User: What is the target, and where does the binder sit?

Expert: The target is a carrier domain-containing protein from Actinomycetes, possibly just one domain of it. The binder, a nanobody, is modelled against a patch of helices and adjoining loops. Every structure and outcome here is computed, and none is measured.

User: Here is the target: MDHVCDDPQGEHSVTTSERPPGPAPLAPPDEERVLAEIAALIVEVLGDYAPDPAEIRPETLFGDDLELESIDLVMLSGRLQERYGEQVNFAEFVASLEIDEVIELSVGRLVDHVLHSLGAAPEAGATPWS

The starting nanobody, our first reference, is: QVQLVESGGGLVQAGGSLRLSCAASGFTLSDYEMAWFRRAPGKEREFVAAISARRGTTFYTDSVKGRFTISRDHAKNTVSLQMNSLRPEDTAVYYCAASDNLFALFQGYDYWGQGTRVTVSA

This is the structural model for those sequences.
């Protein structure tokens, strides 16, 4: 028999205010959430040229599909750093790619880069002294 | 054959203005991201300003923001750099650059002019 584990604690919650305004996530966010956040940033950068954010998919290409230029990517990089913190360095990521990799760069690869960067914390330090 | 030719350099007192122009031959600038770079004596070439190919979006290095304006004239097939409130630190050879690579700020520019000298005296 499966029984639900209850966590009911005091059904008499205090009426407390809203949760605090949320900053960037502290734990690795889910892929779907990061995609939606990145799509919104792309729309902000492209302005009048932007597609509907729902049309931005993981397979969407920055070059052929979105027609982003270097300057747009610089602006996107800044917004990514503002949203996710300095562990996300998209400009450095793009600069490390070969030309053919840049031409085929997809939104999904940016999503993956963000997820990887948020999951990769600086090494906390091994035990000292060996 | 692609060529870029800069003009408009010269000697100017601090606080003055100059307008640089970059004329292209052998291609139409409308498909190219354009940039200005500069090399001060004894220093490496550094980025100054860029303008996107299609949307006319501009980007500037911090030290020139608010003082310099990059613009494009499609009818003349030129790109210009209006330089206001010039300082002695702006003294350099200024180079026009172009690329049809939409990622040129990350991957580099393919075409370069020969440069035009700007000297700002105290």
């Amino acid at each position: 028999m499966d029984h639900v584990c209850d966590d009911p604690q005091g059904e008499h919650s205090v009426t407390t205010s809203e949760r605090p305004p949320g900053p960037a996530p502290l734990a690795p966010p889910d892929e779907e959430r990061v995609l939606a956040e990145i799509a919104a940033l792309i729309v902000e950068v492209l302005g009048d040229y932007a597609p509907d954010p729902a049309e931005i998919r993981p397979e969407t290409l920055f070059g052929d599909d979105l027609e982003l230029e270097s300057i747009d990517l610089v602006m996107l990089s800044g917004r990514l750093q503002e949203r996710y913190g300095e562990q996300v360095n998209f400009a450095e990521f793009v600069a490390s790619l070969e030309i053919d990799e840049v031409i085929e760069l997809s939104v999904g690869r940016l999503v993956d880069h963000v997820l990887h960067s948020l999951g990769a914390a600086p090494e906390a330090g091994a035990t000292p002294w060996s | 054959q692609v060529q870029l030719v800069e003009s408009g350099g010269g000697l100017v007192q601090a606080g003055g203005s100059l307008r640089l122009s970059c004329a292209a031959s052998g291609f139409t600038l409308s498909d190219y991201e354009m940039a200005w770079f500069r090399r001060a004596p004894g220093k490496e070439r550094e980025f100054v300003a860029a303008i996107s190919a299609r949307r006319g979006t501009t980007f500037y290095t911090d030290s020139v923001k608010g003082r310099f304006t990059i613009s494009r004239d499609h009818a003349k097939n030129t790109v210009s750099l209006q330089m206001n409130s010039l300082r002695p630190e702006d003294t350099a050879v200024y180079y026009c650059a172009a690329s049809d690579n939409l990622f040129a700020l990350f991957q580099g520019y393919d075409y370069w002019g020969q440069g035009t000298r700007v000297t700002v005296s105290a």

Numbering is sequential along each chain, not by an antibody scheme. Each step is compared with the reference, the best design so far.

Binder Phe103 touches target Ser70, Leu73 and Val102, while binder Phe106 touches Ser70, Leu73, Val74, Ala91 and Val94. Would F103L+F106M disrupt binding?

Expert: No, predicted binding looks undisturbed, and the reference stays. Leucine keeps target Val102, and methionine keeps every partner but Ser70. These hydrophobic replacements appear adequate together.

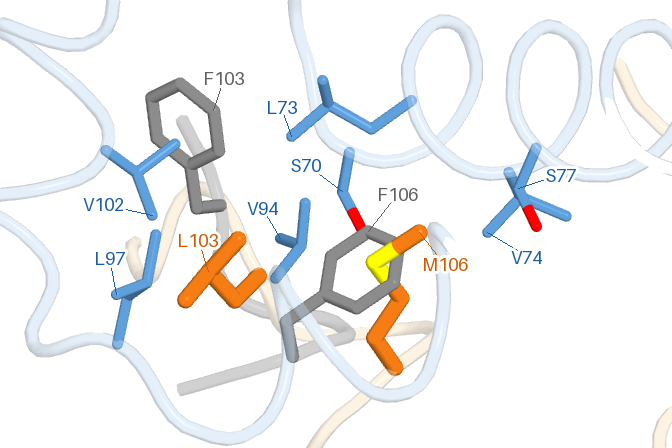
F103L+F106M near target Ser70, Leu73 and Val94, with old side chains gray, new ones orange and target residues blue. Only one of the repeated predictions is pictured each time, with dashes for its possible hydrogen bonds; the description keeps to bonds found in a majority of the models.

User: Binder Leu105 rests on target Ser70 and Ile71, and binder Phe103 has the contacts just described. What would you expect from F103L+L105H?

Expert: Expect much stronger binding, probably. This becomes the reference. Leu103 meets target Val94 and Val102, while His105 keeps a backbone hydrogen bond to Ser70 and adds Val74. The binder's CDR3 loop may fit the helices better, though neither substitution can take sole credit.

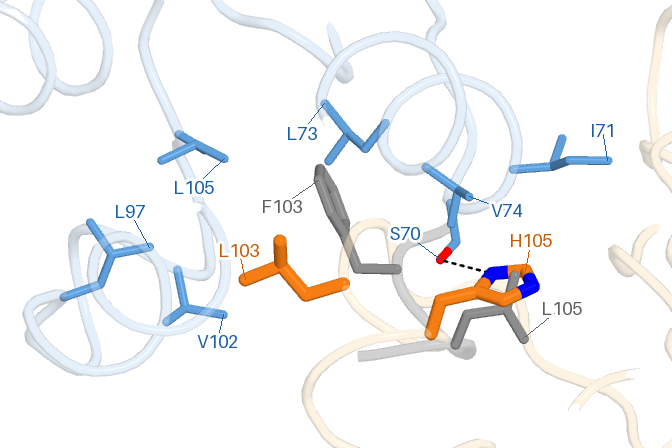
F103L+L105H near target Ser70, Ile71, Val74 and Val102.

User: Binder Phe59 covers target Ile71, Val74 and Met75, and binder Leu103 covers Val94 and Val102. Does F59L+L103H sacrifice binding strength?

Expert: Yes, predicted strength is sacrificed. Leu59 loses target Met75, and His103 trades Val94 for Ile99. A smaller side chain and a more polar one plausibly cover these greasy surfaces less well.

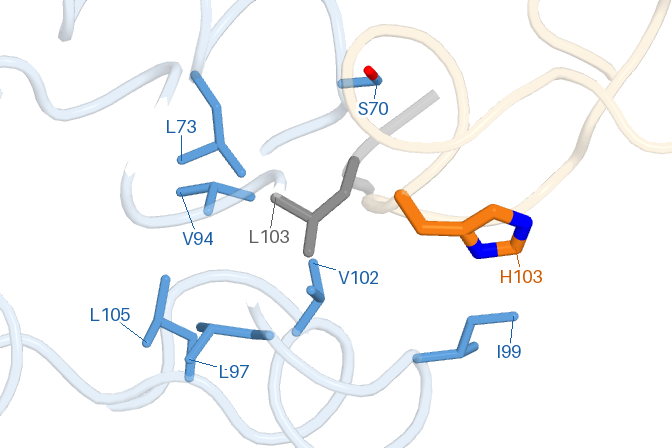
L103H near target Val94, Ile99 and Val102.

User: The backbone of binder Ala53 hydrogen-bonds to target Glu69, and binder His105 touches Ser70, Ile71 and Val74. Would ordering A53P+H105L give me a better binder?

Expert: No, a worse one is predicted. Leucine keeps histidine's contacts. Proline touches target Glu69 but has no backbone NH to donate, and binder Glu33 loses its bond to target Ser70. Those missing bonds may explain the decline.

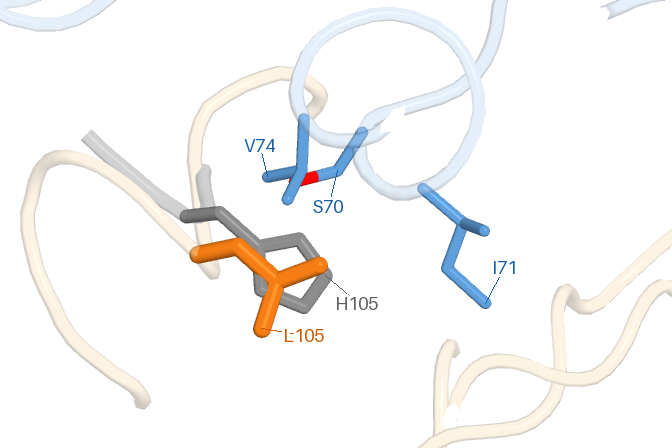
H105L near target Ser70, Ile71 and Val74.

User: Binder Ala104 and His105 both bond to target Ser70 through their backbones. Does A104G+H105L hold on as well as the reference?

Expert: No, it is predicted to hold on less well. Leucine again preserves the contacts, but Gly104 only grazes target Ser70, and binder Glu33 also lets go of that serine. Glycine's flexibility may loosen the loop.

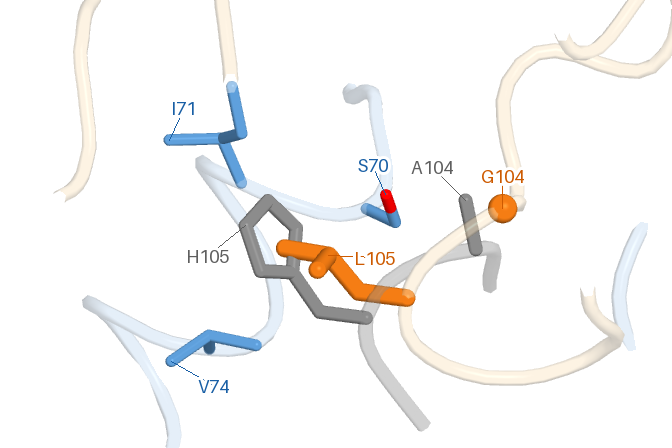
A104G+H105L beside target Ser70, Ile71 and Val74.

User: Would A53Y+H105I disrupt binding, given alanine's bond to target Glu69 and histidine's place on Ser70, Ile71 and Val74?

Expert: Yes, predicted binding is severely disrupted. The nanobody cannot be placed reliably, so no contacts explain why. Bulky tyrosine or branched isoleucine might crowd the site.

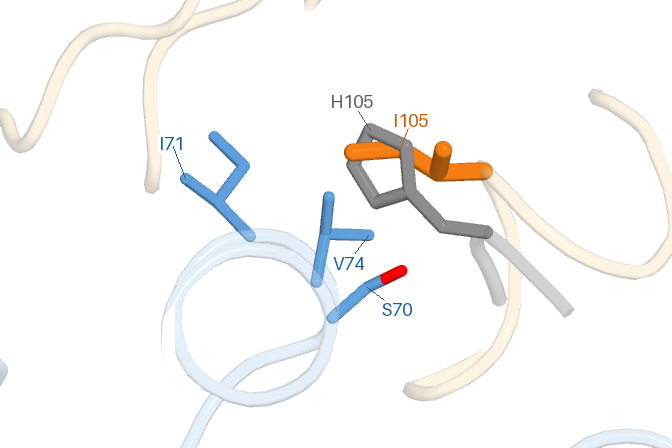
H105I with target Ser70, Ile71 and Val74.

User: Binder Arg55 lies on target Tyr49, bonds to Glu67's backbone and forms a salt bridge with Asp72. Binder Asn101 just brushes target Ser70. What would you expect from R55G+N101D?

Expert: Expect weaker binding, likely. Gly55 makes no lasting contact, and Asp101 only skims target Ser70 and Ile99. Binder Arg54 takes over target Tyr49 and Asp72, but removing a positive charge while adding a negative one probably suits this acidic site poorly.

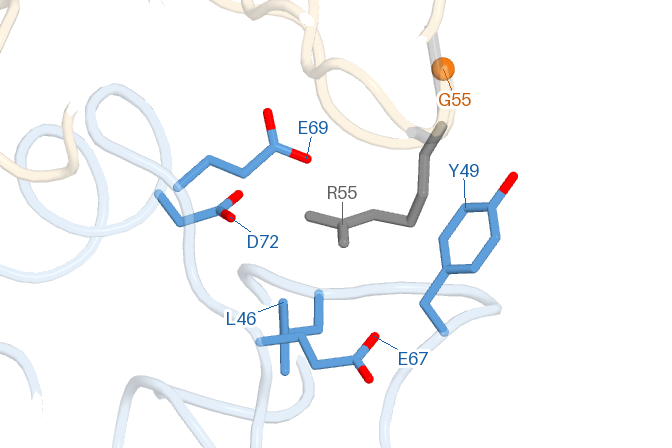
R55G near target Tyr49, Glu67 and Asp72.

User: R55V+N101Y replaces the same salt-bridging arginine and lightly touching asparagine. Does it sacrifice strength?

Expert: Yes, a great deal of predicted strength is lost. No dependable arrangement emerges, so lost charge pairing and tyrosine's bulk are only possible causes.

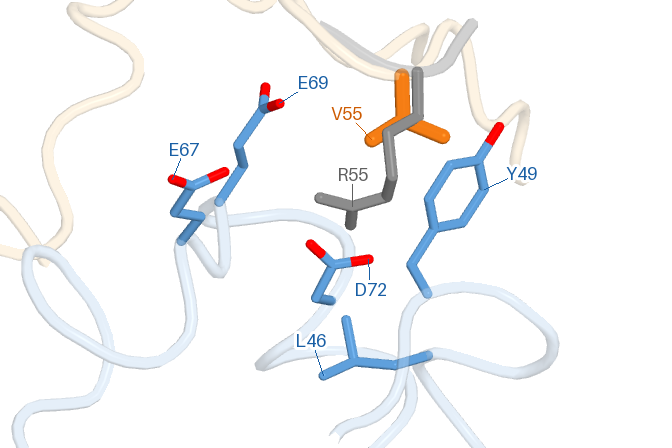
R55V, laid onto the earlier design's pose, near target Tyr49, Glu69 and Asp72.

User: Binder Glu33 bonds to the backbone of target Ser70 and Ile71, but sits near the like-charged Glu69. Binder His105 also touches that serine and isoleucine. Would ordering E33V+H105L give me a better binder?

Expert: No, a far worse one is predicted, with no trustworthy complex to inspect. Valine's side chain cannot hydrogen-bond, which may cost more than relieving the repulsion gains.

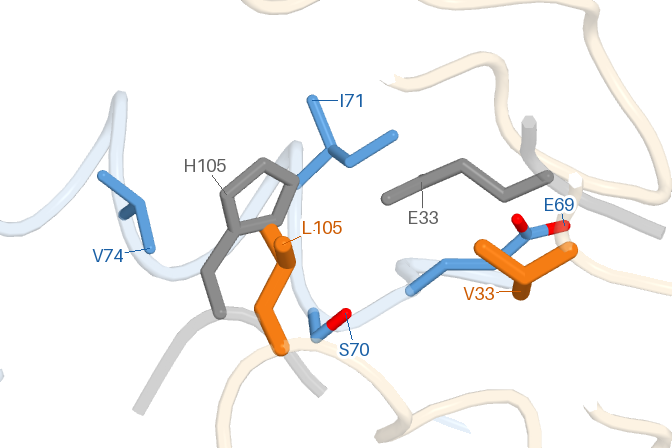
E33V+H105L near target Glu69, Ser70, Ile71 and Val74.

User: F59Y+L103H changes the ring on target Ile71, Val74 and Met75, and the leucine on Val94 and Val102. Does this variant hold on as well?

Expert: No, it is expected to hold on far less well. Its placement is too uncertain to read contacts. Both variants with His103 fare poorly, suggesting that histidine suits this hydrophobic patch badly, but both also change Phe59.

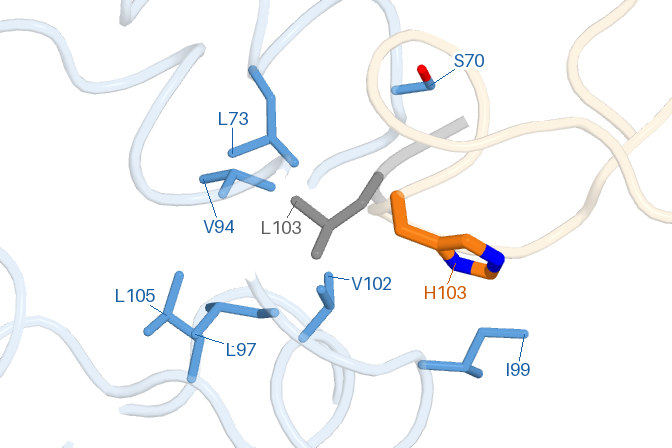
L103H with target Leu73, Val94 and Val102.

User: Binder Leu29 has no stable target contact, and binder Ala53 has its backbone bond to Glu69. Would L29F+A53K disrupt binding?

Expert: No, it enhances predicted binding and becomes the reference. Lys53 keeps the bond and also lies against target Glu69, while binder Arg55 gains a salt bridge to that glutamate. Extra positive charge probably suits the acidic loop. Phe29 still makes no steady contact, though it could help indirectly.

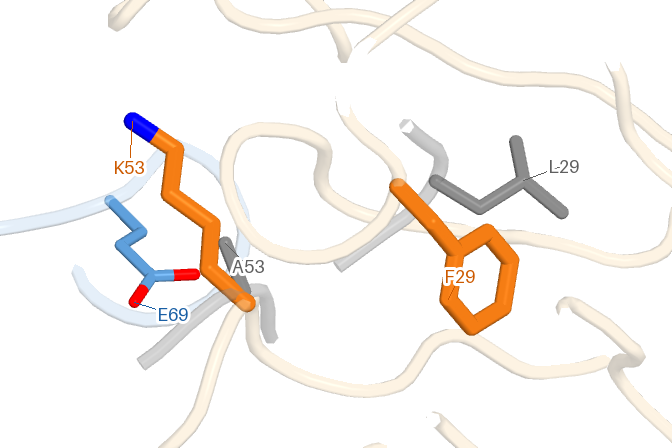
L29F+A53K with target Glu69.

User: Binder Arg55 now touches target Tyr49 and pairs with Glu69 and Asp72, while binder Glu33 still bonds to Ser70 and Ile71. What would you expect from E33Y+R55K?

Expert: Expect much weaker binding, likely. No convincing pose is available to explain it. Tyrosine may not fit glutamate's space, and lysine keeps the charge but lacks arginine's broad hydrogen-bonding head.

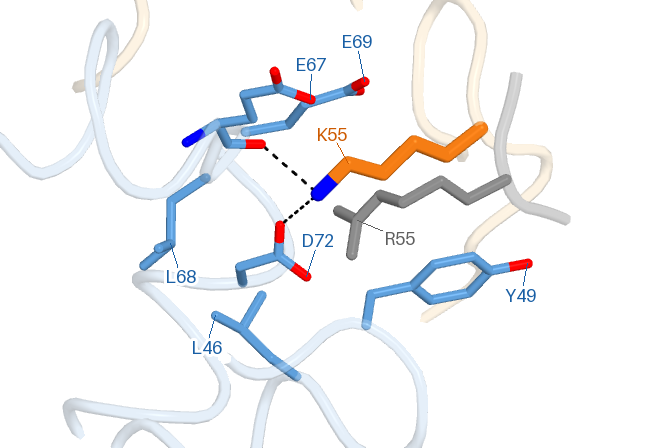
R55K near target Tyr49, Glu69 and Asp72.

User: Binder Glu33 and Ala104 both hydrogen-bond to target Ser70. Does E33N+A104H sacrifice strength?

Expert: Yes, predicted strength falls sharply, and the contacts cannot be resolved. Asparagine may be too short to replace glutamate, or histidine too large beside target Ser70.

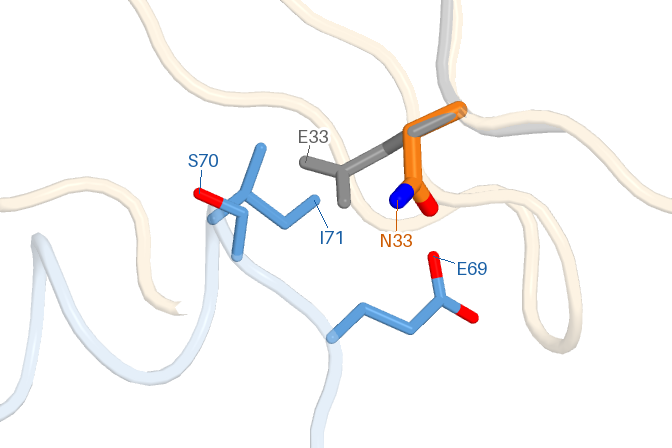
E33N, laid onto the earlier design's pose, near target Glu69, Ser70 and Ile71.

User: Binder Ser52 scarcely reaches target Glu69, whereas binder Arg55 pairs with both Glu69 and Asp72. Would ordering S52N+R55V give me a better binder?

Expert: No, a worse one is predicted. Asn52 rests on target Glu69, and Val55 still touches Tyr49 but forms no salt bridges. Binder Arg54 picks up target Asp72, apparently without making up the loss.

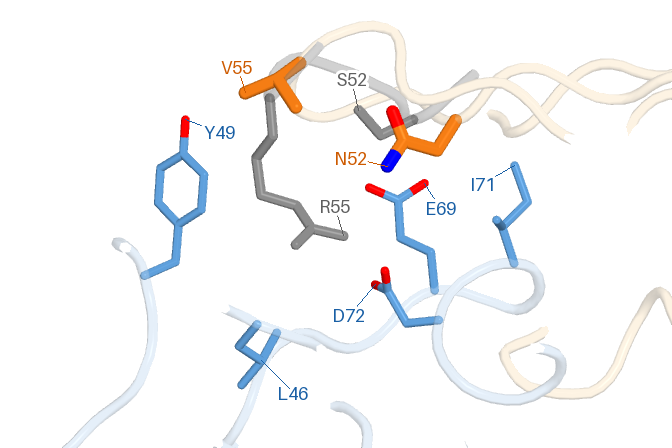
S52N+R55V near target Tyr49, Glu69 and Asp72.

User: Binder Leu102 touches target Leu68, Glu69 and Leu73, and binder Leu103 touches target Val94 and Val102. Does L102Q+L103Y hold on as well?

Expert: No, it is predicted to hold on less well. Gln102 bonds to the backbone of target Gly63, Leu68 and Ser70. Tyr103 adds target Leu73 and Leu105, plus a bond to Val102's backbone. These gains do not explain the decline, although burying polar groups may carry a cost.

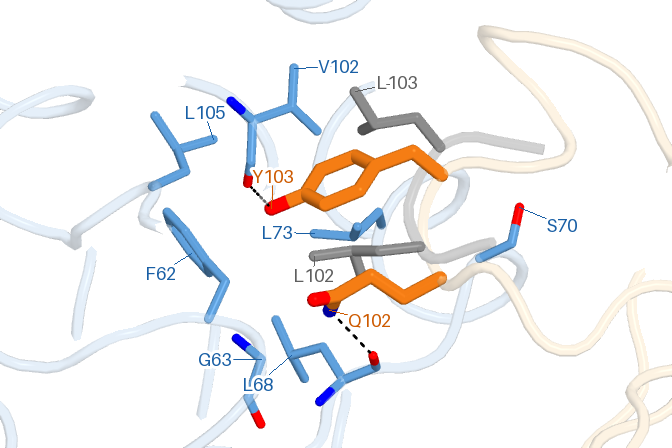
L102Q+L103Y near target Gly63, Leu68, Leu73 and Val102.

User: Binder Leu102 still sits on target Leu68, Glu69 and Leu73, while binder His105 bonds to Ser70 and touches Val74. Would L102Y+H105L disrupt binding?

Expert: No, it enhances predicted binding and becomes the reference. Tyr102 spans target Phe62, Gly63, Glu69, Leu73 and Val102, bonding to the backbones of Ser70 and Val102. Binder Leu105 keeps its backbone bond and covers target Ser70, Ile71 and Val74. Since H105L also appears in poorer variants, tyrosine's reach is the likelier cause, though no variant isolates it.

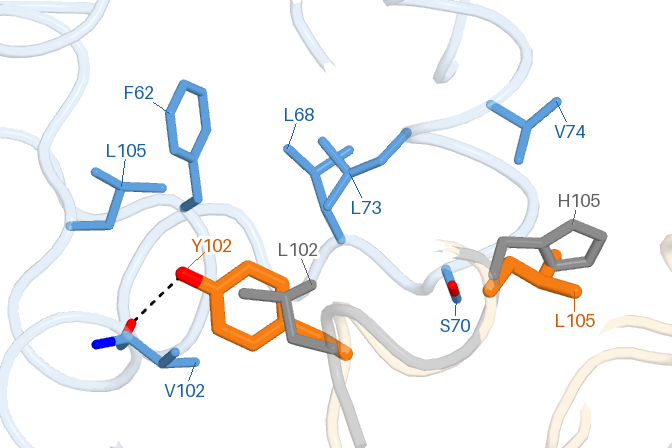
L102Y+H105L near target Phe62, Ser70, Leu73 and Val102.

User: Which design is best overall?

Expert: The current reference, predicted to bind far better than the start. It carries L29F+A53K+L102Y+F103L, with position 105 back at leucine.

Its sequence is: QVQLVESGGGLVQAGGSLRLSCAASGFTFSDYEMAWFRRAPGKEREFVAAISKRRGTTFYTDSVKGRFTISRDHAKNTVSLQMNSLRPEDTAVYYCAASDNYLALFQGYDYWGQGTRVTVSA

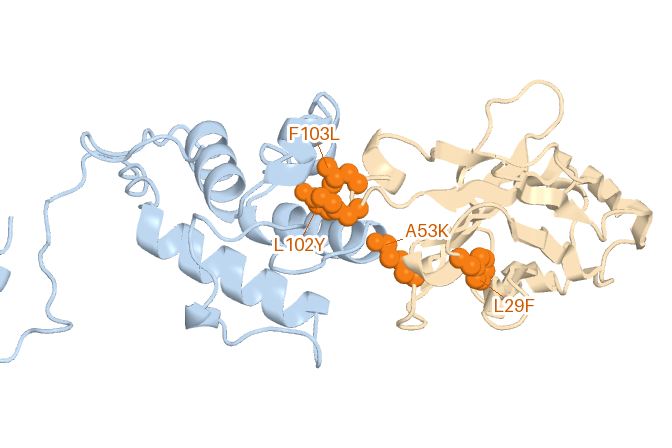
The whole final complex, target pale blue and binder pale orange, with side chains that differ from the start as orange spheres.

User: What does this target want from a binder?

Expert: The predictions favor hydrogen bonds around target Ser70, supplied by binder Glu33 and the backbone at 102, 104 and 105, with a small alanine at 104. Beside the acidic target residues Glu69 and Asp72, they favor positive charge from binder Lys53 and Arg55. The hydrophobic helical face suits binder Phe59, Leu103 and Phe106, with Tyr102 reaching toward target Phe62, and leucine or histidine at binder position 105, depending on its neighbors.

Because substitutions come in pairs, the warnings are inferences. On the binder, the predictions argue against replacing Glu33 or Arg55, and against proline or tyrosine at 53, glycine or histidine at 104, and polar groups at 103.